Designing a nanobody against a bacterial YchJ-like protein

The target is a bacterial YchJ-like middle NTF2-like domain-containing protein.

Target sequence: MKNCYCSSDRPFADCCQLFLEGKAKPSTAEALMRSRYSAYVTVDVAYLLKTTHPSTRKLHNAETIENWAKSNSWQRLEIISIVDGGEKDKQGIVEFKVFYLDSESKPQIHHERSNFAKELGKWFFVDGKIIEIII

Starting nanobody sequence: QVKLQESGGGLVQPGESLTLSCAVSVRSFRLYLLGWYRQAPGKQREMVASIISPDNGNYLDSVKGRFTVSRDNTKNTVKLQMNSLKPEDTAIYYCNAERLSFSVHEEYWGQGTQVTVSS

The two are predicted to dock like this:
């Protein structure tokens, strides 16, 4: 049984696959973030666009998303912190790191703090900020 | 601040070649999708070529086999080698950089460089 890409230690079939196939919807901002990471790993562009808030969705290009998802070797997701985003909340912030090998097989860490909003019972990714390492 | 500076445009005869170059002032250059766009008078801007990694260029159909996009991640430059130029290639060519991320959309444009292929 394959563990979920999102590093939750649950089987993929019992975790993000349910959300990607539309058999369940994420109940928290964290669950949505984990499912969106799994969507990058599986190159599920439709899921990524559908789960982006309508107010920001037009800023995202499907071909660009697809090309980046395919060009990287995604290794793991690490959740750094969560502010709100629970089942009863309407907003949430998830800070995370993604570890991957880029198209030249060089190790990279993507660090981001993302805003989420819940509307009509559905969580959406809204926007975020890349956190750069300062040496 | 992100700055893109194109060079290498000019006037050439049909069948000749030009190399466009773009210097990109960013800290994490390898994290950007780089591209060349062009706009002829009275027409919409169109993507000519894009490149996410040194081995992965994408091209407008009408330039395939004639144009080659390349990037140098150590010098923060992207180039467009344009061979077998035709009058239809006459346009202002723009360098473009898009930050690759899970959430942020950051896109930057150069000022453009004119390419004119005489008829």
């Amino acid at each position: 049984m394959k563990n979920c890409y999102c590093s939750s230690d649950r089987p993929f079939a019992d975790c993000c696959q349910l959300f990607l196939e539309g058999k369940a919807k994420p109940s928290t901002a964290e669950a949505l973030m984990r499912s969106r990471y799994s969507a990058y790993v599986t190159v599920d562009v439709a899921y990524l666009l559908k789960t982006t808030h309508p107010s920001t969705r037009k800023l995202h290009n499907a071909e660009t998303i697809e090309n980046w998802a395919k060009s990287n070797s995604w290794q793991r997701l690490e959740i750094i912190s969560i502010v709100d985003g629970g089942e009863k909340d309407k907003q949430g912030i998830v800070e995370f790191k993604v570890f991957y090998l880029d198209s030249e097989s060089k190790p990279q860490i993507h660090h981001e703090r993302s805003n989420f909003a819940k509307e009509l019972g559905k969580w959406f990714f809204v926007d975020g900020k890349i956190i750069e390492i300062i040496i | 601040q992100v700055k893109l500076q194109e060079s290498g445009g000019g006037l050439v005869q049909p069948g000749e070649s030009l190399t466009l170059s773009c210097a990109v002032s960013v800290r994490s250059f390898r994290l950007y999708l780089l591209g060349w766009y062009r706009q002829a008078p009275g027409k919409q801007r169109e993507m000519v070529a894009s490149i996410i990694s040194p081995d992965n260029g994408n091209y407008l159909d009408s330039v395939k086999g004639r144009f080659t996009v390349s990037r140098d991640n150590t010098k923060n430059t992207v180039k467009l080698q344009m061979n077998s130029l035709k009058p239809e290639d006459t346009a202002i060519y723009y360098c473009n950089a898009e930050r690759l991320s899970f959430s942020v959309h950051e896109e930057y444009w150069g000022q453009g460089t004119q390419v004119t292929v005489s008829s």

All structures and binding outcomes described here are computed predictions, not measurements.

1. The binder's Ile52, in CDR2, rests against target Asn67. What does the mutation I52F do? Prediction: Computed binding goes down relative to the starting design, which remains the parent, the best design so far. No reliable pose emerges for the mutant, so it is only a guess that the ring is too bulky.

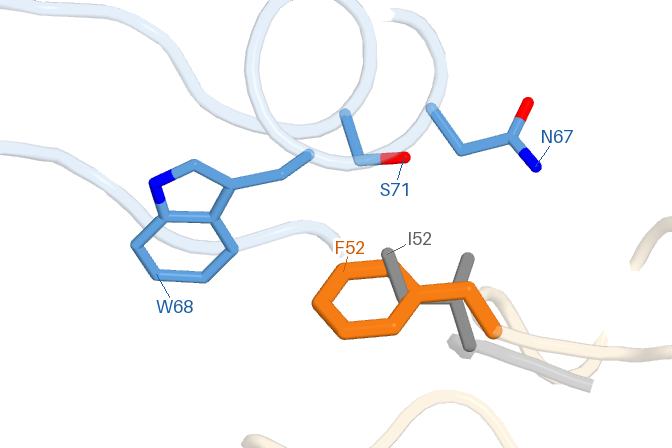
I52F near target Asn67, Trp68 and Ser71, with the old side chain gray, the new one orange and target residues blue. Dashes in these pictures mark polar contacts in a single prediction; a bond that most other predictions lack is treated as absent in the text.

2. In CDR3, the binder's Leu100 lies against target Trp68. How does L100W fare? Prediction: The mutation is predicted to weaken binding and is dropped. The modelled complex is too uncertain to interpret, though tryptophan may not fit the space that leucine occupies.

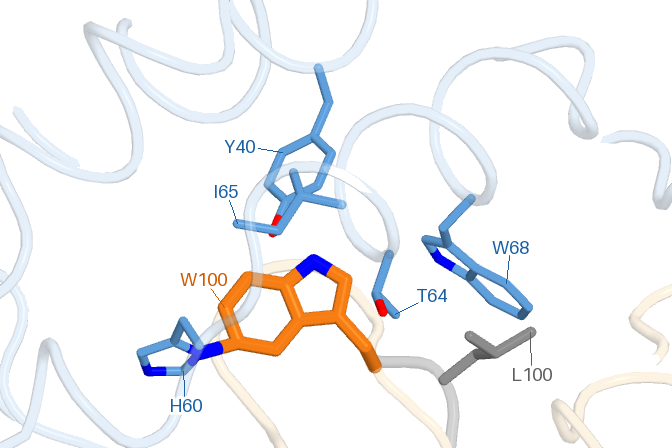
L100W with target Tyr40, His60, Thr64, Ile65 and Trp68.

3. The binder's Phe102, in CDR3, sits among target Tyr40, Trp74, Phe96, Val98 and His110, and makes a backbone hydrogen bond to Tyr40. What follows from F102V? Prediction: Computed binding falls sharply, and the parent stays. The mutant cannot be placed with confidence, but valine is probably too small to fill this largely aromatic pocket.

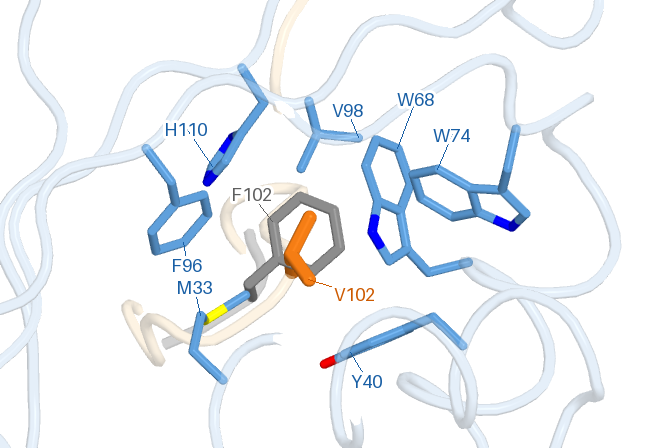
F102V among target Tyr40, Trp74, Phe96, Val98 and His110.

4. Leu33, in the binder's CDR1, contacts target Thr64. What is the effect of L33T? Prediction: The predicted effect is negative, so leucine stays. There is no dependable pose to inspect; the shorter, more polar threonine may offer less surface for packing.

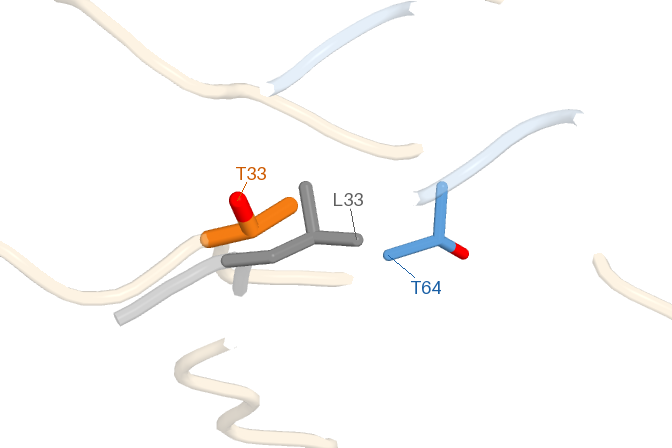
L33T beside target Thr64.

5. The binder's Asn58, in CDR2, only grazes target Asn67. What happens with N58K? Prediction: Computed binding goes up, and this design becomes the parent. Lysine settles against Asn67, probably because it reaches farther. In CDR3, Phe102 gains contact with target Tyr37, Ser103 a backbone hydrogen bond to target His60, and Val104 contact with target Glu112.

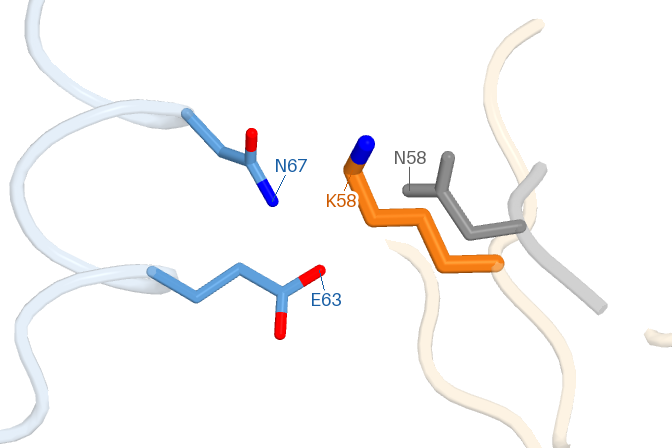
N58K with target Glu63 and Asn67.

6. In CDR1, the binder's Leu31 leans on target Gln108. How does L31A compare? Prediction: The mutation is predicted to be beneficial and is carried forward. Alanine makes no lasting target contact. The backbone hydrogen bond of binder Phe102 moves from target Tyr40 to Glu112, which binder Val104 stops touching. A smaller side chain may let CDR3 settle differently, but the contacts do not clearly explain the gain.

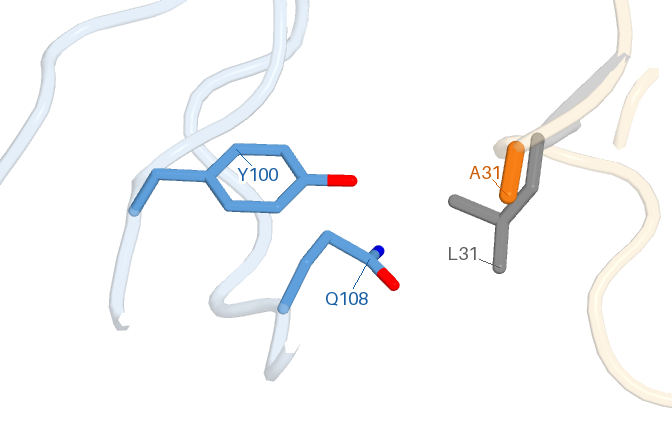
L31A near target Tyr100 and Gln108.

7. The binder's Ser103, in CDR3, touches target Glu112 and Phe125, with a backbone hydrogen bond to Glu112. What does S103K do? Prediction: It is predicted to be strongly deleterious and is discarded. Lysine reaches target Met33, Phe96, Glu112, Ser114, Phe116 and Phe125, but loses the hydrogen bond and lies near target Arg36. Burying a positive charge beside another probably costs more than the added packing returns.

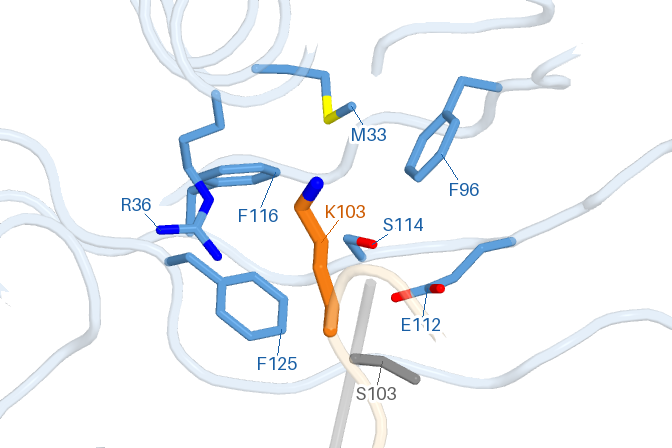
S103K among target Met33, Arg36, Phe96, Glu112 and Phe125.

8. What if L100F replaces the binder's CDR3 leucine, which meets target Trp68? Prediction: Computed binding drops steeply, and the parent is unchanged. The ring lies against target His60 and Thr64 instead of Trp68. Binder Ile52 and Ser101 lose contacts, and binder Phe102 loses its hydrogen bond to target Glu112, suggesting that the ring displaces the surrounding interface.

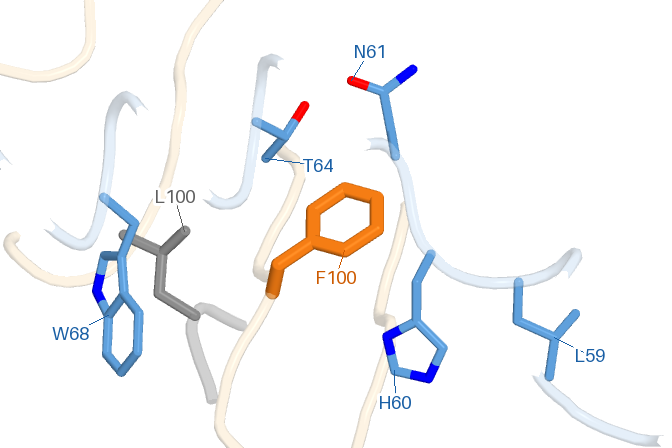
L100F with target His60, Thr64 and Trp68.

9. In the parent, CDR1 Leu33 just brushes target Thr64. How does L33Y fare? Prediction: The mutation is predicted to weaken binding and is not kept. Tyrosine makes only glancing contact with target Thr64 and Asn67. Its extra size brings little packing, though the contacts give no clear cause for the loss.

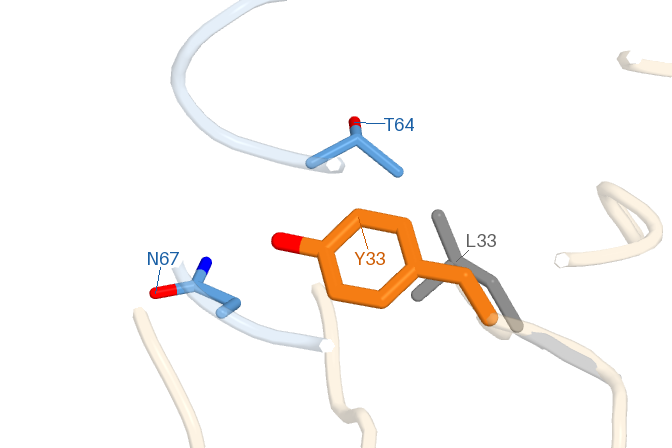
L33Y beside target Thr64 and Asn67.

10. The parent's Lys58, in CDR2, now touches target Glu63 and Asn67 only lightly. What comes of K58Q? Prediction: The change is predicted to be neutral, and lysine stays. Glutamine skims Asn67, while binder Phe102 picks up target Met33. Since lysine and glutamine are both longer than the original asparagine, reach may matter more here than charge.

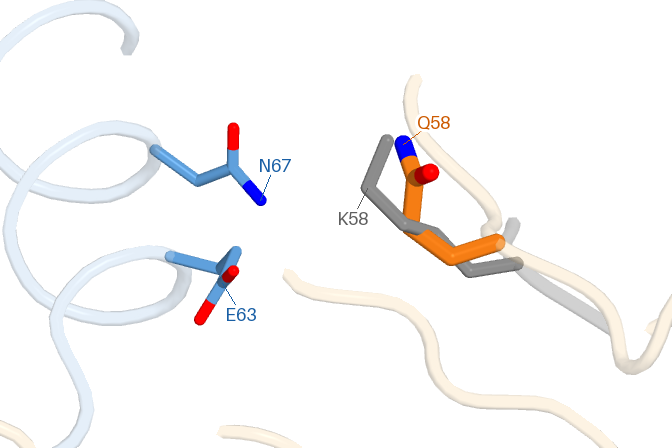
K58Q with target Glu63 and Asn67.

11. L100I swaps the binder's CDR3 leucine, next to target Trp68, for its isomer. What is the result? Prediction: The predicted effect is strongly negative, so leucine is retained. Isoleucine still meets Trp68 and adds target Thr64, so the contacts alone do not account for the loss. Branching closer to the backbone may strain the loop.

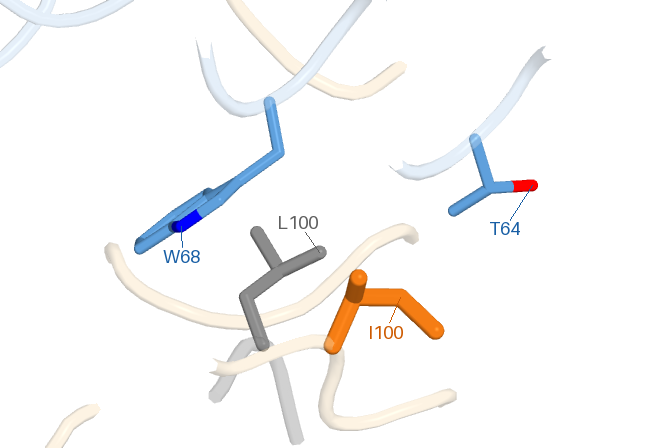
L100I beside target Thr64 and Trp68.

12. The binder's CDR3 Ser103 lies against target Glu112 and Phe125 and forms a backbone hydrogen bond to Glu112. What happens with S103G? Prediction: The mutation is predicted to strengthen binding, giving a new parent. Glycine trades those contacts for a backbone hydrogen bond to target His60. Binder Phe102 gains one to target Arg36, binder Lys58 forms a salt bridge with target Glu63, and binder Arg27 meets target Glu132, although binder Ser101 leaves target Ile130. Glycine's small size and flexibility probably let the loop sit more favorably.

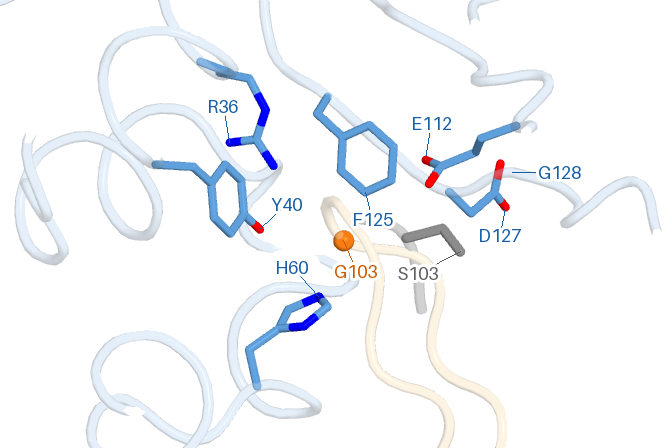
S103G among target Arg36, His60, Glu112 and Phe125.

13. The binder's Ile52, in CDR2, now contacts target Asn67 and Trp68. How does I52L compare? Prediction: Computed binding is about the same, and the parent stands. Leucine keeps both contacts. Taken with I52F, this suggests that the site suits a medium-sized aliphatic side chain with either branching pattern.

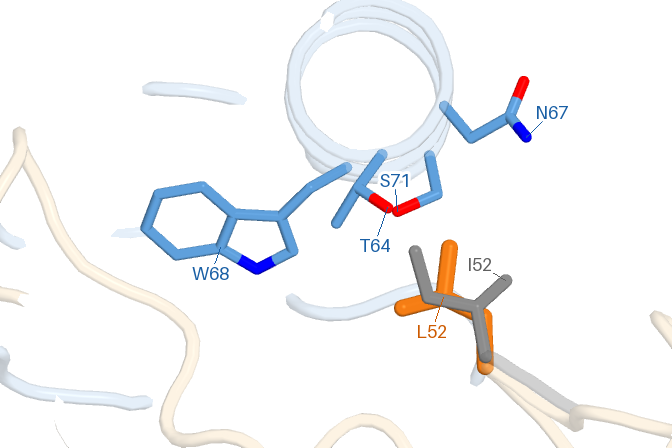
I52L near target Thr64, Asn67, Trp68 and Ser71.

14. Ser28, in the binder's CDR1, hydrogen-bonds to target Glu132. What does S28N do? Prediction: The predicted effect is neutral, so serine stays. Asparagine bonds to target Gln108 instead. Binder Ser101 regains target Ile130, while binder Arg27 and Lys58 lose some packing. These exchanges may roughly cancel.

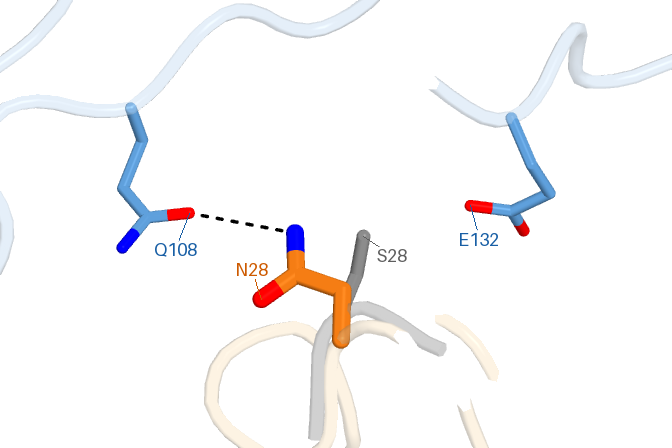
S28N with target Gln108 and Glu132.

15. The binder's Gly103, in CDR3, makes a backbone hydrogen bond to target His60. What follows from G103P? Prediction: Computed binding goes far down, and glycine is kept. Proline touches target His60 and Phe125, but the hydrogen bond disappears, as does the one from binder Phe102 to target Arg36. With a rigid ring and no backbone NH, proline probably cannot support the same loop arrangement.

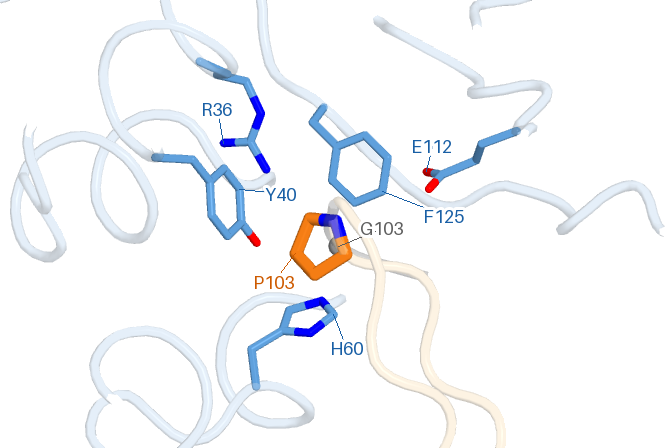
G103P among target Arg36, His60, Glu112 and Phe125.

16. What happens when L100S puts a small polar residue where the binder's CDR3 leucine contacts target Trp68? Prediction: The mutation is predicted to weaken binding greatly and is rejected. Serine hydrogen-bonds to target His60, and binder Ser101 moves against Trp68. Binder Ile52 loses Trp68, and binder Phe102 loses its backbone bonds to target Arg36 and Glu112. Since larger, smaller and isomeric replacements all fare worse, leucine's particular shape seems to position the loop.

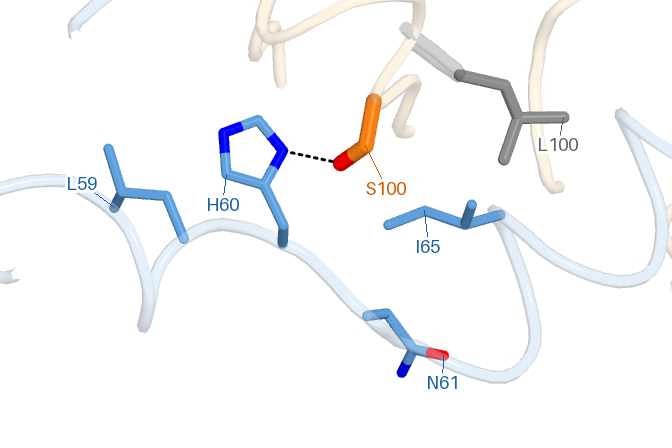
L100S near target Leu59, His60, Asn61 and Ile65, with the old binder overlaid on the new pose.

17. The binder's Arg27, in CDR1, lies along target Glu132. What is the effect of R27Y? Prediction: Computed binding is essentially unchanged, and arginine remains. Tyrosine rests on the same glutamate, suggesting that this contact does not depend on a positive charge.

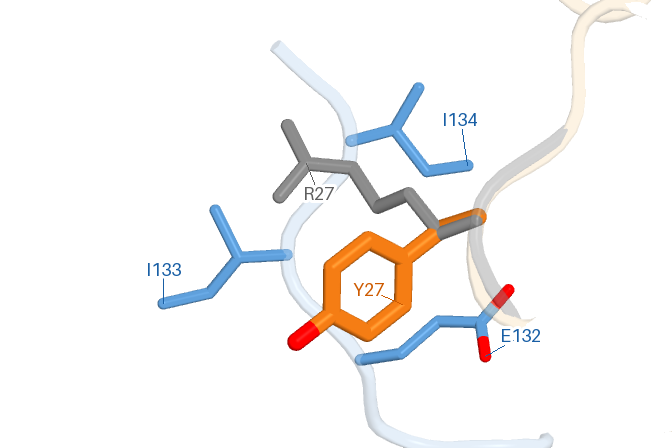
R27Y beside target Glu132, Ile133 and Ile134.

18. Arg99, in the binder's CDR3, contacts target Ile130 and forms a salt bridge with target Glu132. How does R99N fare? Prediction: It is predicted to be highly deleterious, and the parent stays. Asparagine keeps the Ile130 contact but loses the salt bridge, and binder Ile52 comes away from target Asn67 and Trp68. New backbone hydrogen bonds from binder Ser25 and Arg27 to target Ile135 and Ile133 apparently cannot compensate, which suggests that the charge pair matters.

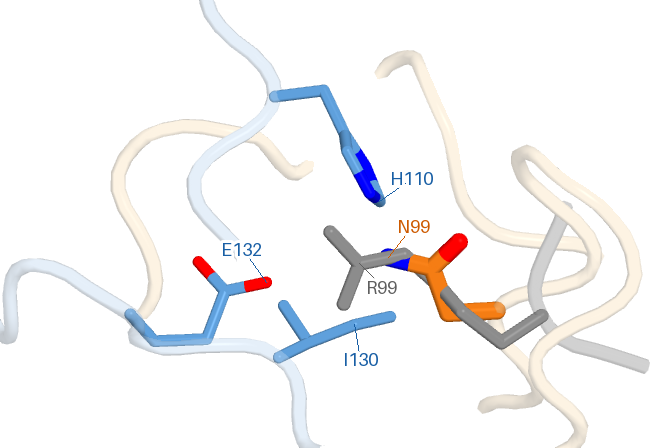
R99N with target His110, Ile130 and Glu132.

The best design overall comes from trial 12 and carries L31A, N58K and S103G. Its computed binding is far stronger than that of the starting nanobody, and its interface is predicted with confidence.

Final sequence: QVKLQESGGGLVQPGESLTLSCAVSVRSFRAYLLGWYRQAPGKQREMVASIISPDNGKYLDSVKGRFTVSRDNTKNTVKLQMNSLKPEDTAIYYCNAERLSFGVHEEYWGQGTQVTVSS

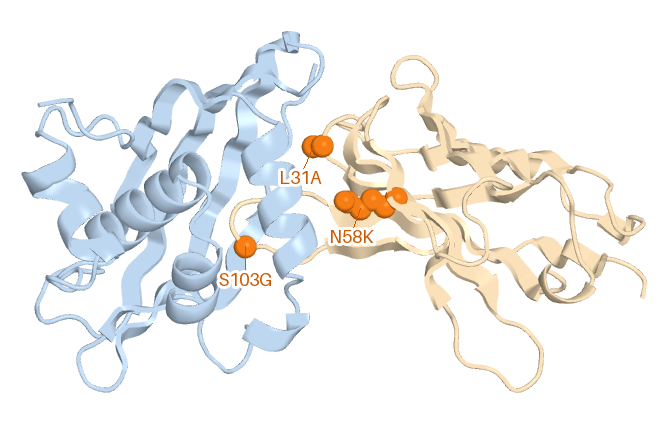
The final complex, with the target pale blue, the binder pale orange and side chains that differ from the start as orange spheres.

The predictions favor a binder anchored by CDR3. Phe102 supplies an aromatic ring to the pocket lined by target Tyr37, Tyr40, Trp68, Trp74, Phe96, Val98 and His110. Binder position 100 does best with leucine against target Trp68, and position 99 with a long, positive side chain that reaches target Glu132. At binder position 103, glycine is preferred, probably because it helps the loop form backbone hydrogen bonds.

Around this core, the predictions favor a medium aliphatic residue at binder position 52, leucine at 33, the small alanine at 31, and a long polar residue such as lysine or glutamine at 58. Binder positions 27 and 28 tolerate the substitutions tried. The changes to avoid in the binder, by these predictions, are shrinking Phe102, reshaping Leu100, removing the Arg99 salt bridge, placing lysine or proline at 103, and adding aromatic bulk at 33 or 52.